The target is a bacterial DUF4258 domain-containing protein.

Target sequence: MTDQTMDYILTQHARDVLAKRQIEIHWMEQVLTAPEVIEPDPVDPNLEHRLARVPQFGDRVLRAIISSKRKPPLVVTVLFDRRRTIP

Starting minibinder sequence: SIVKLFRQKVKKADQIFKNILKSGHTPVEKYYMFLSTDDEMLSILEQLAEEIKKTGIKELKKLFKKLKKIHKKLMKVIRKYKKILKKLAAQ

All structures and binding changes here come from a model's predictions for each variant's interface, and none was measured.

The first design had tyrosine in place of Thr26, a binder loop residue that only grazed the target's Asp44. Predicted binding fell sharply, and the starting sequence remained the working design. The variant could not be placed reliably on the target, so contacts do not explain the loss, though the loop may have had no room for a ring.

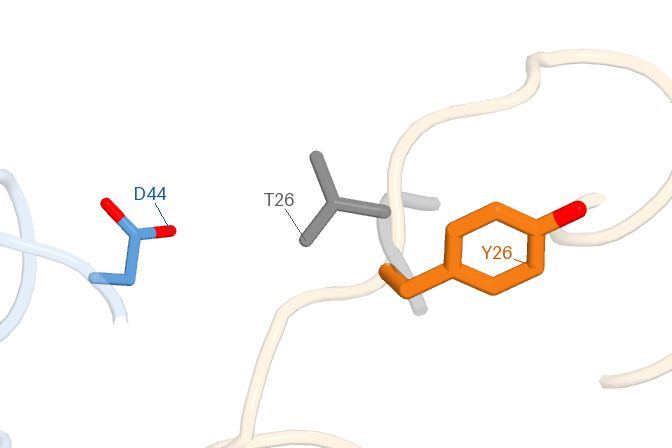
Tyrosine (orange) in place of Thr26 (gray), laid onto the earlier design's pose, with the target's Asp44 (blue). Only one of the repeated predictions is pictured each time, with dashes for its possible hydrogen bonds; the text counts only contacts that most of the models share.

Next came threonine in place of Tyr32, on the binder's second helix. The tyrosine hydrogen-bonded to the target's Asp41 and lay against Asp41, Leu47, His49 and Ile65. This design badly underperformed in silico and had no dependable binding pose. Threonine keeps a hydroxyl but was probably too short to reach Asp41 or cover the surface beneath the ring.

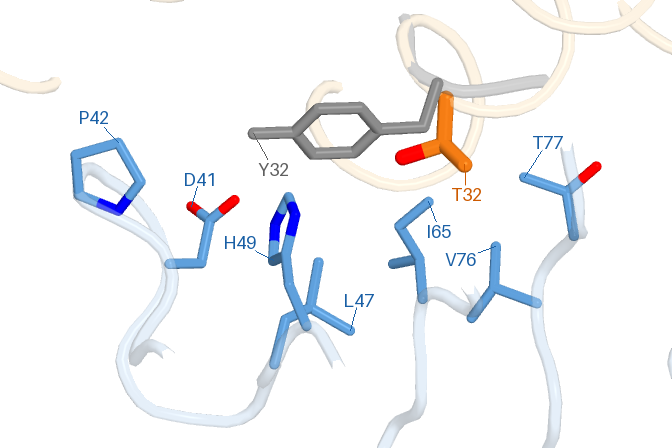
Threonine in place of Tyr32, laid onto the earlier design's pose, with the target's Asp41, Leu47, His49 and Ile65.

On the same helix, aspartate in place of Glu29 shortened a side chain that rested on the target's Leu47 and Val76. Predicted binding was greatly reduced, and the binder's placement became uncertain. Since the charge was the same, glutamate's extra methylene may have mattered, both for reaching these nonpolar residues and for supporting the helix.

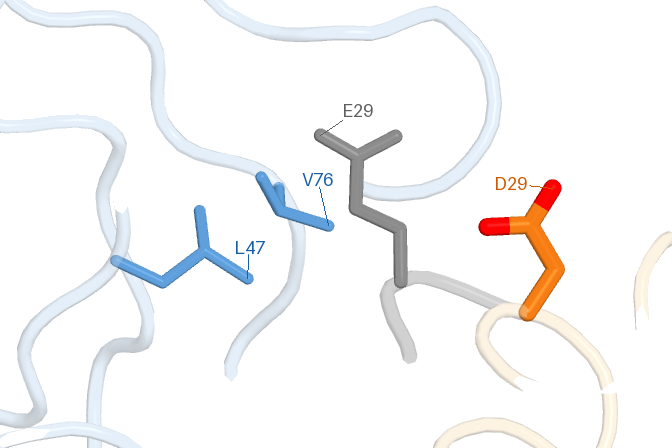
Aspartate in place of Glu29, with the target's Leu47 and Val76.

Lysine in place of Glu29 reversed the charge beside the same two target residues. The design underperformed in silico, so glutamate stayed. Lysine still touched the target's Val76 but not Leu47. Elsewhere, the binder gained contacts with the target's His13 and Arg21 and lost others with Thr11 and Lys20. A long side chain seemed to suit this position better than a short one, though length alone did not replace glutamate.

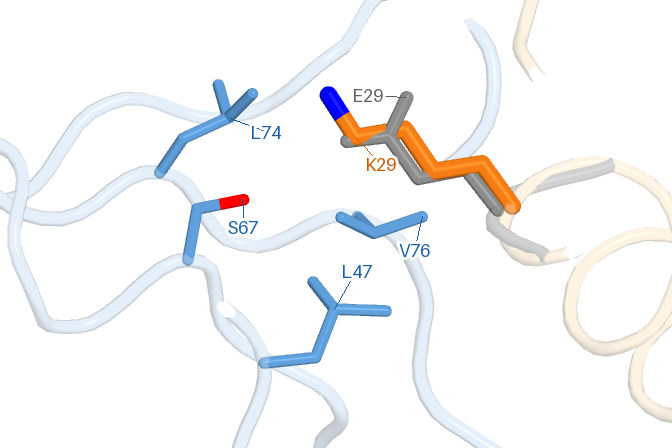
Lysine in place of Glu29, with the target's Leu47, Ser67, Leu74 and Val76.

On the binder's first helix, aspartate went in place of Lys12, which lay against the target's Lys20. Predicted binding improved, and this became the working design. Aspartate kept the contact, while the binder's Ile16 lost its own with Lys20. No salt bridge appeared in this structure, so the likely benefit was a general electrostatic one, from exchanging two neighbouring positive charges for an opposite pair.

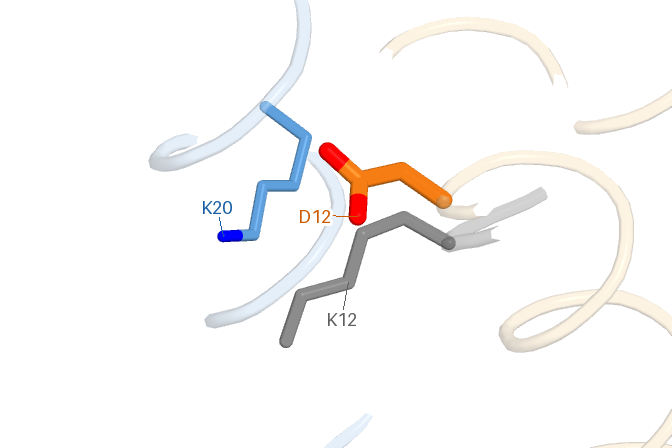
Aspartate in place of Lys12, with the target's Lys20.

Histidine in place of Tyr32 put a smaller ring where tyrosine hydrogen-bonded to the target's Asp41 and touched His49 and Ile65. In silico, it fell far short of the working design. Histidine retained the hydrogen bond and the Ile65 contact but lost His49, and the binder's Ser36 lost its bond to the backbone of the target's Val78. Bonding to Asp41 was apparently not enough without tyrosine's broader packing.

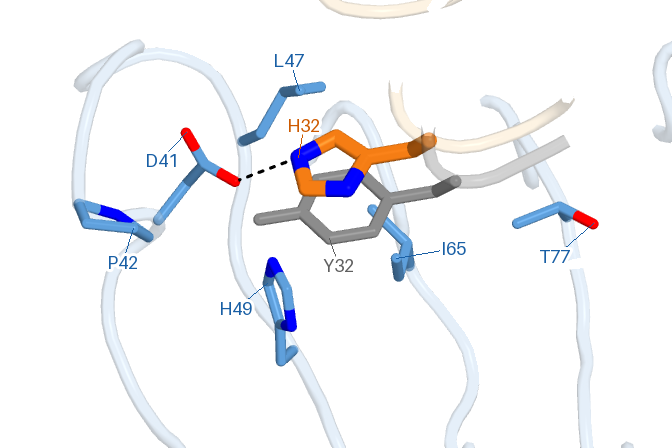
Histidine in place of Tyr32, with the target's Asp41, Leu47, His49 and Ile65.

Another design had arginine in place of Tyr32, the ring lying against the target's Asp41, His49 and Ile65. Predicted binding dropped steeply. Arginine formed a salt bridge with Asp41 and touched Ile65, but His49 was left behind, and other binder residues lost contacts with the target's Leu47, Thr11 and Val78. Complementary charge probably could not make up for the shape of a rigid aromatic ring.

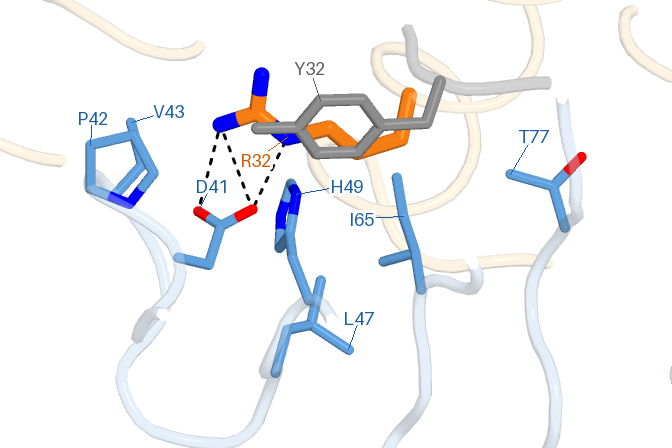
Arginine in place of Tyr32, with the target's Asp41, Leu47, His49 and Ile65.

Farther along the second helix, asparagine in place of Glu46 removed an acid that formed a salt bridge with the target's Arg82. Predicted binding was essentially unchanged, and the substitution was not kept. Asparagine made no lasting contact with the target. The bridge thus seemed to contribute little, as is common when water competes for both charges.

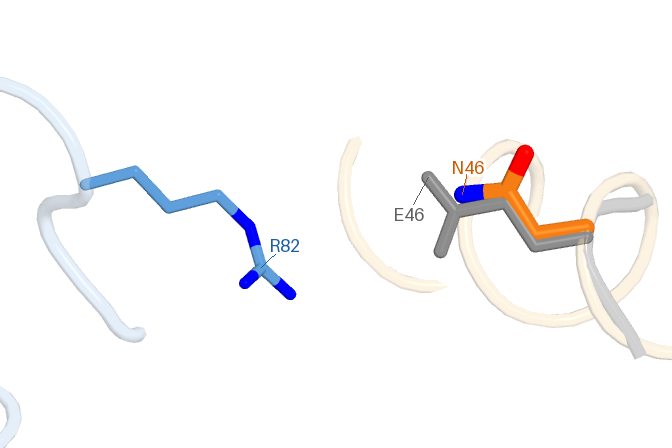
Asparagine in place of Glu46, with the target's Arg82.

Tryptophan in place of Ser36 added bulk midway along that helix. The serine hydrogen-bonded to the backbone of the target's Val78 and, through its own backbone, to the target's Arg21. The variant underperformed the working design in silico. Tryptophan touched the target's His13, Val17, Lys20 and Leu79 but made neither bond. The binder's Asp12 parted from the target's Lys20, and its Glu40 traded contact with the target's Arg21 for a hydrogen bond to Gln22. The added packing probably did not repay the loss of a close polar fit.

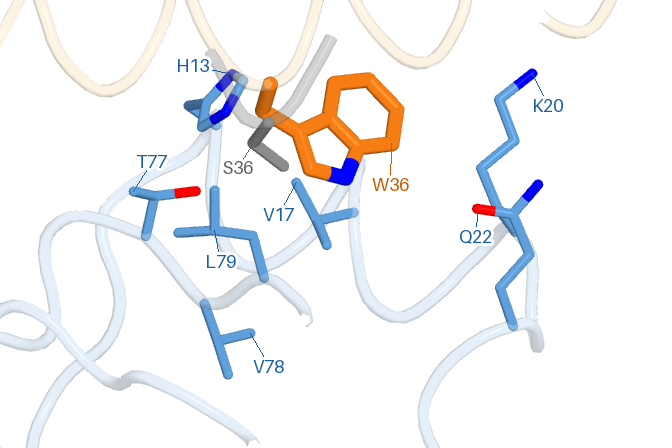
Tryptophan in place of Ser36, with the target's His13, Val17, Lys20, Val78 and Leu79.

Near the start of the second helix, tyrosine went in place of Val28, which nestled against the target's Val43, Asp44 and Leu47. A large reduction in predicted binding followed. Tyrosine still met Val43 and Asp44 but no longer Leu47, which suggests that a compact side chain fitted against this target loop better than a long ring.

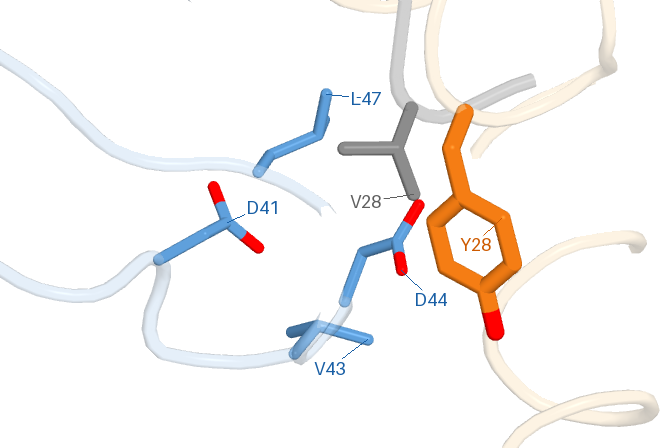
Tyrosine in place of Val28, with the target's Asp41, Val43, Asp44 and Leu47.

Glutamine in place of Glu46 kept the length of the side chain that paired with the target's Arg82 while removing its charge. The design matched the working design in silico and was not carried forward. Like asparagine, glutamine found no stable partner on the target, reinforcing the inference that this salt bridge was dispensable.

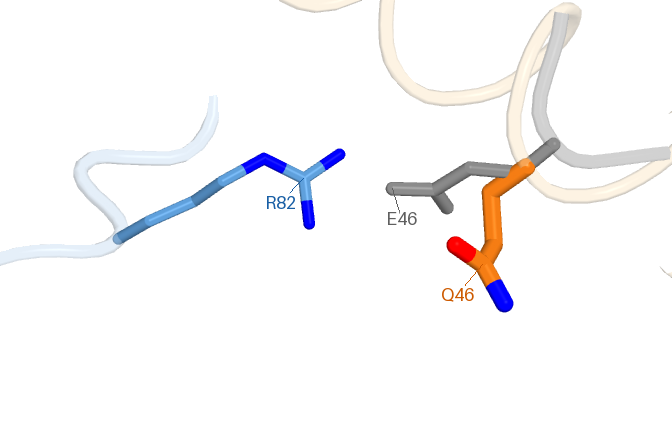
Glutamine in place of Glu46, with the target's Arg82.

Lysine in place of Leu5 changed a residue on the binder's first helix that had no consistent contact with the target. Predicted binding stayed about level, and leucine was retained. Lysine did not engage the target either, presumably because this position lay outside the interface.

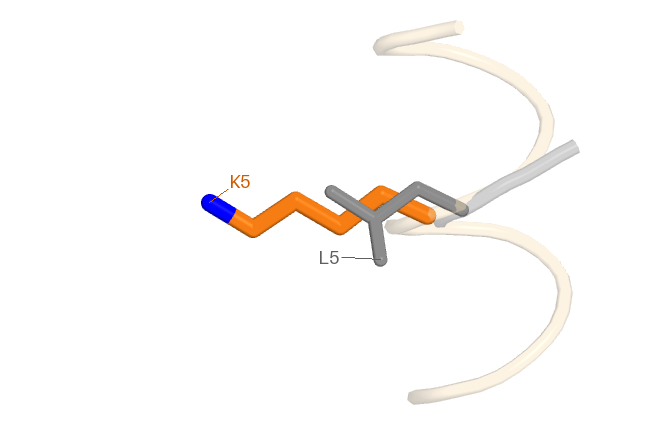
Lysine in place of Leu5, with no target residue near enough to be drawn.

On the binder's third helix, asparagine went in place of Leu85, which brushed the target's Val43. It made no appreciable difference to predicted binding, and the working design stood. Asparagine touched Val43 just as lightly, so the contact was probably too marginal for polarity to matter.

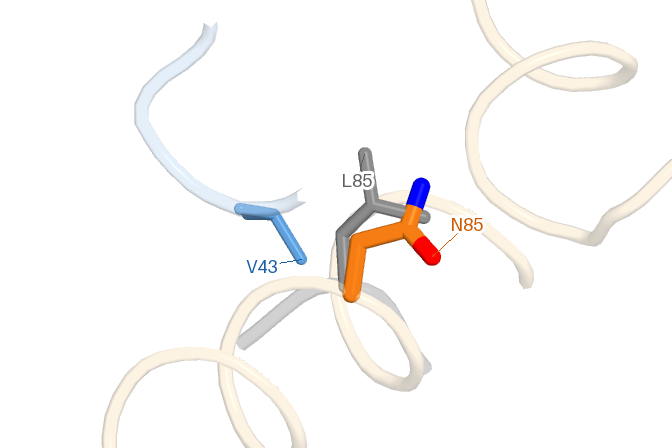
Asparagine in place of Leu85, with the target's Val43.

Valine in place of Ile20 trimmed a carbon from a first-helix side chain that leaned on the target's His13. This design outperformed the working design in silico and replaced it. Valine kept the His13 contact, while the binder's Leu42 reached the target's Arg82 and its Val28 lost the target's Leu47. The smaller residue may have let the helices settle differently, but the contacts give no clear explanation.

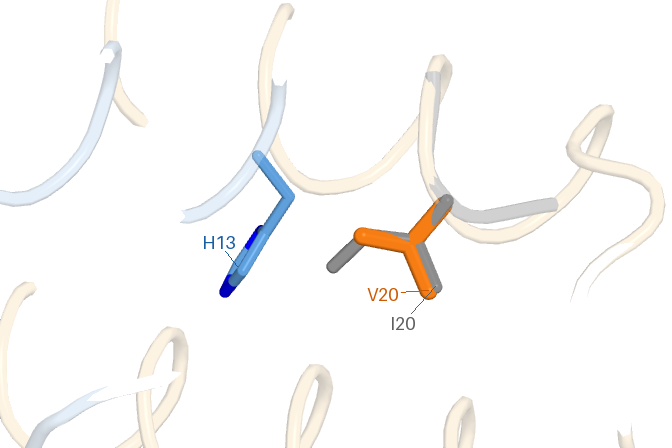
Valine in place of Ile20, with the target's His13.

Methionine was then put in place of Glu40, a second-helix residue lying against the target's Arg21. Predicted binding was improved, and the substitution joined Asp12 and Val20 in the working design. Methionine spread across the target's Val17, Lys20 and Arg21. The binder's Asp12 now formed a salt bridge with Lys20, and its Thr37 and the backbone of its Met33 hydrogen-bonded to the target's His13, although its His25 lost the target's Thr11. Lysine and arginine have hydrocarbon stems beneath their charged tips, and together with Val17 these probably offered a good surface for a flexible nonpolar side chain.

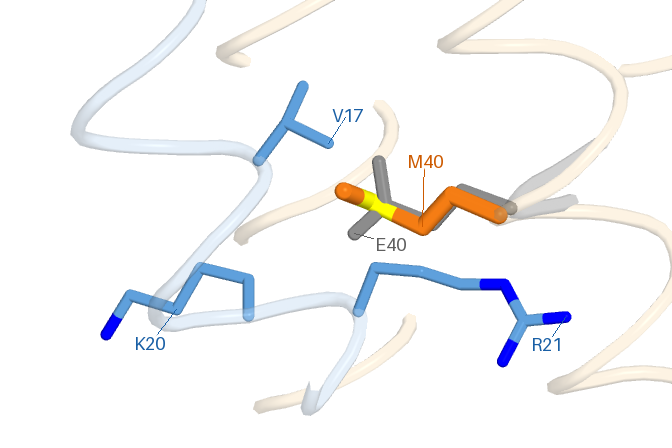
Methionine in place of Glu40, with the target's Val17, Lys20 and Arg21.

Phenylalanine in place of Leu35 enlarged a second-helix residue that only skimmed the target's Leu79. The two designs performed about equally in silico, so leucine stayed. The ring also made only glancing contact, and the binder's Thr37 lost its hydrogen bond to the target's His13. The extra bulk apparently added no useful packing.

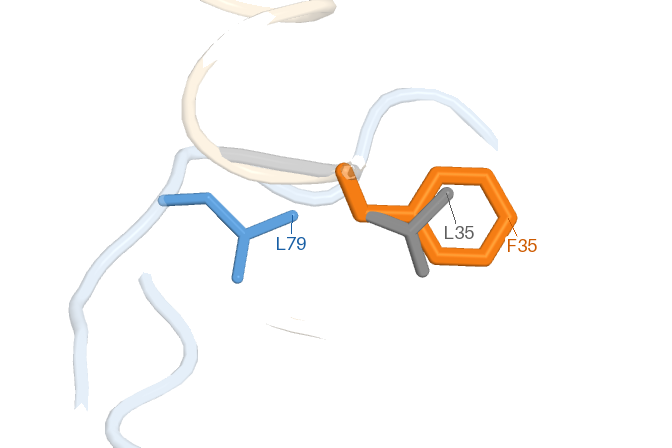
Phenylalanine in place of Leu35, with the target's Leu79.

Glutamine in place of Ser43 lengthened a second-helix residue that touched and hydrogen-bonded to the target's Arg21. Predicted binding was about the same, and serine was kept. Glutamine made the same interactions, perhaps because the flexible arginine could accommodate a polar partner of either length.

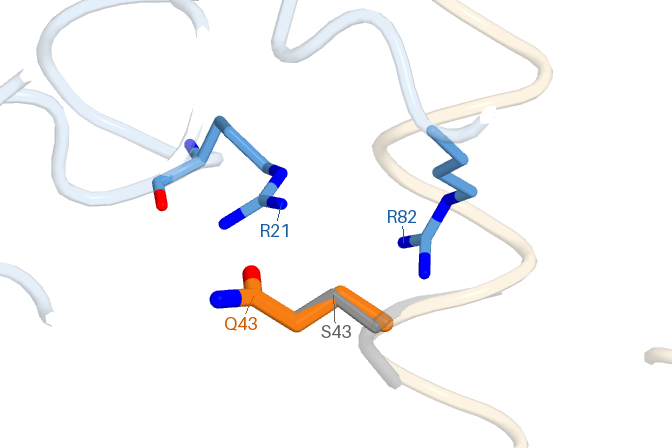
Glutamine in place of Ser43, with the target's Arg21 and Arg82.

Glutamine was also tried in place of Tyr32, which in the working design hydrogen-bonded to the target's Asp41 and pressed against Leu47, His49 and Ile65. The variant underperformed by a wide margin in silico and was set aside. No trustworthy pose emerged. An amide can donate a hydrogen bond, but it probably could not supply the ring's broad, flat surface.

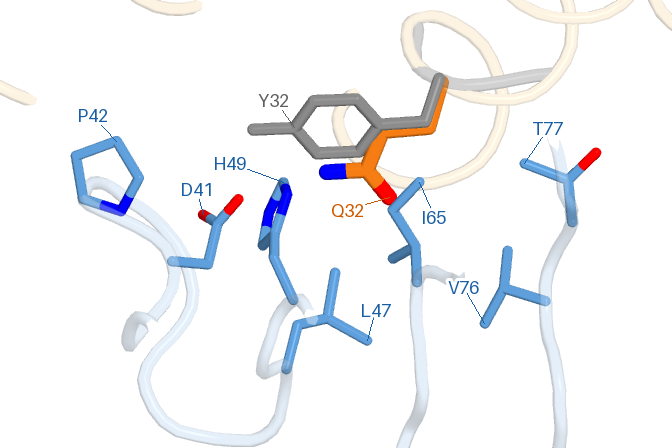
Glutamine in place of Tyr32, laid onto the earlier design's pose, with the target's Asp41, Leu47, His49 and Ile65.

The best design overall carried aspartate in place of Lys12, valine in place of Ile20 and methionine in place of Glu40. It far outperformed the starting design in silico, and its interface was predicted with confidence.

Final sequence: SIVKLFRQKVKDADQIFKNVLKSGHTPVEKYYMFLSTDDMMLSILEQLAEEIKKTGIKELKKLFKKLKKIHKKLMKVIRKYKKILKKLAAQ

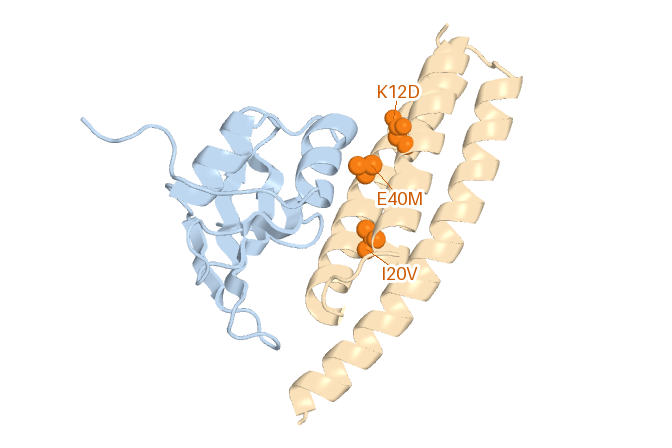
The whole final complex, with the target in pale blue, the binder in pale orange and the side chains that differ from the start as orange spheres.

Against this target, the predictions favor an interface carried mainly by the binder's second helix. Position 32 calls for tyrosine, which both hydrogen-bonded to the target's Asp41 and covered Leu47, His49 and Ile65. Around it, they favor a compact valine at 28, glutamate at 29 and a small, hydrogen-bonding serine at 36. The binder's Met33, lying on the target's Thr11, His13 and Val76, and its Asp39, paired with the target's Arg21 and Arg82, were also well connected, but neither was varied.

Facing the target helix that bears His13, Val17, Lys20 and Arg21, predicted binding benefited from an acidic residue at binder position 12, the smaller valine at 20 and a flexible, nonpolar methionine at 40. Binder positions 5, 35, 43, 46 and 85 tolerated the substitutions tried. The predictions argue against replacing Tyr32, even with another hydrogen-bond donor, against shortening Glu29 or reversing its charge, against lysine at 12, and against bulky aromatic side chains at 26, 28 or 36.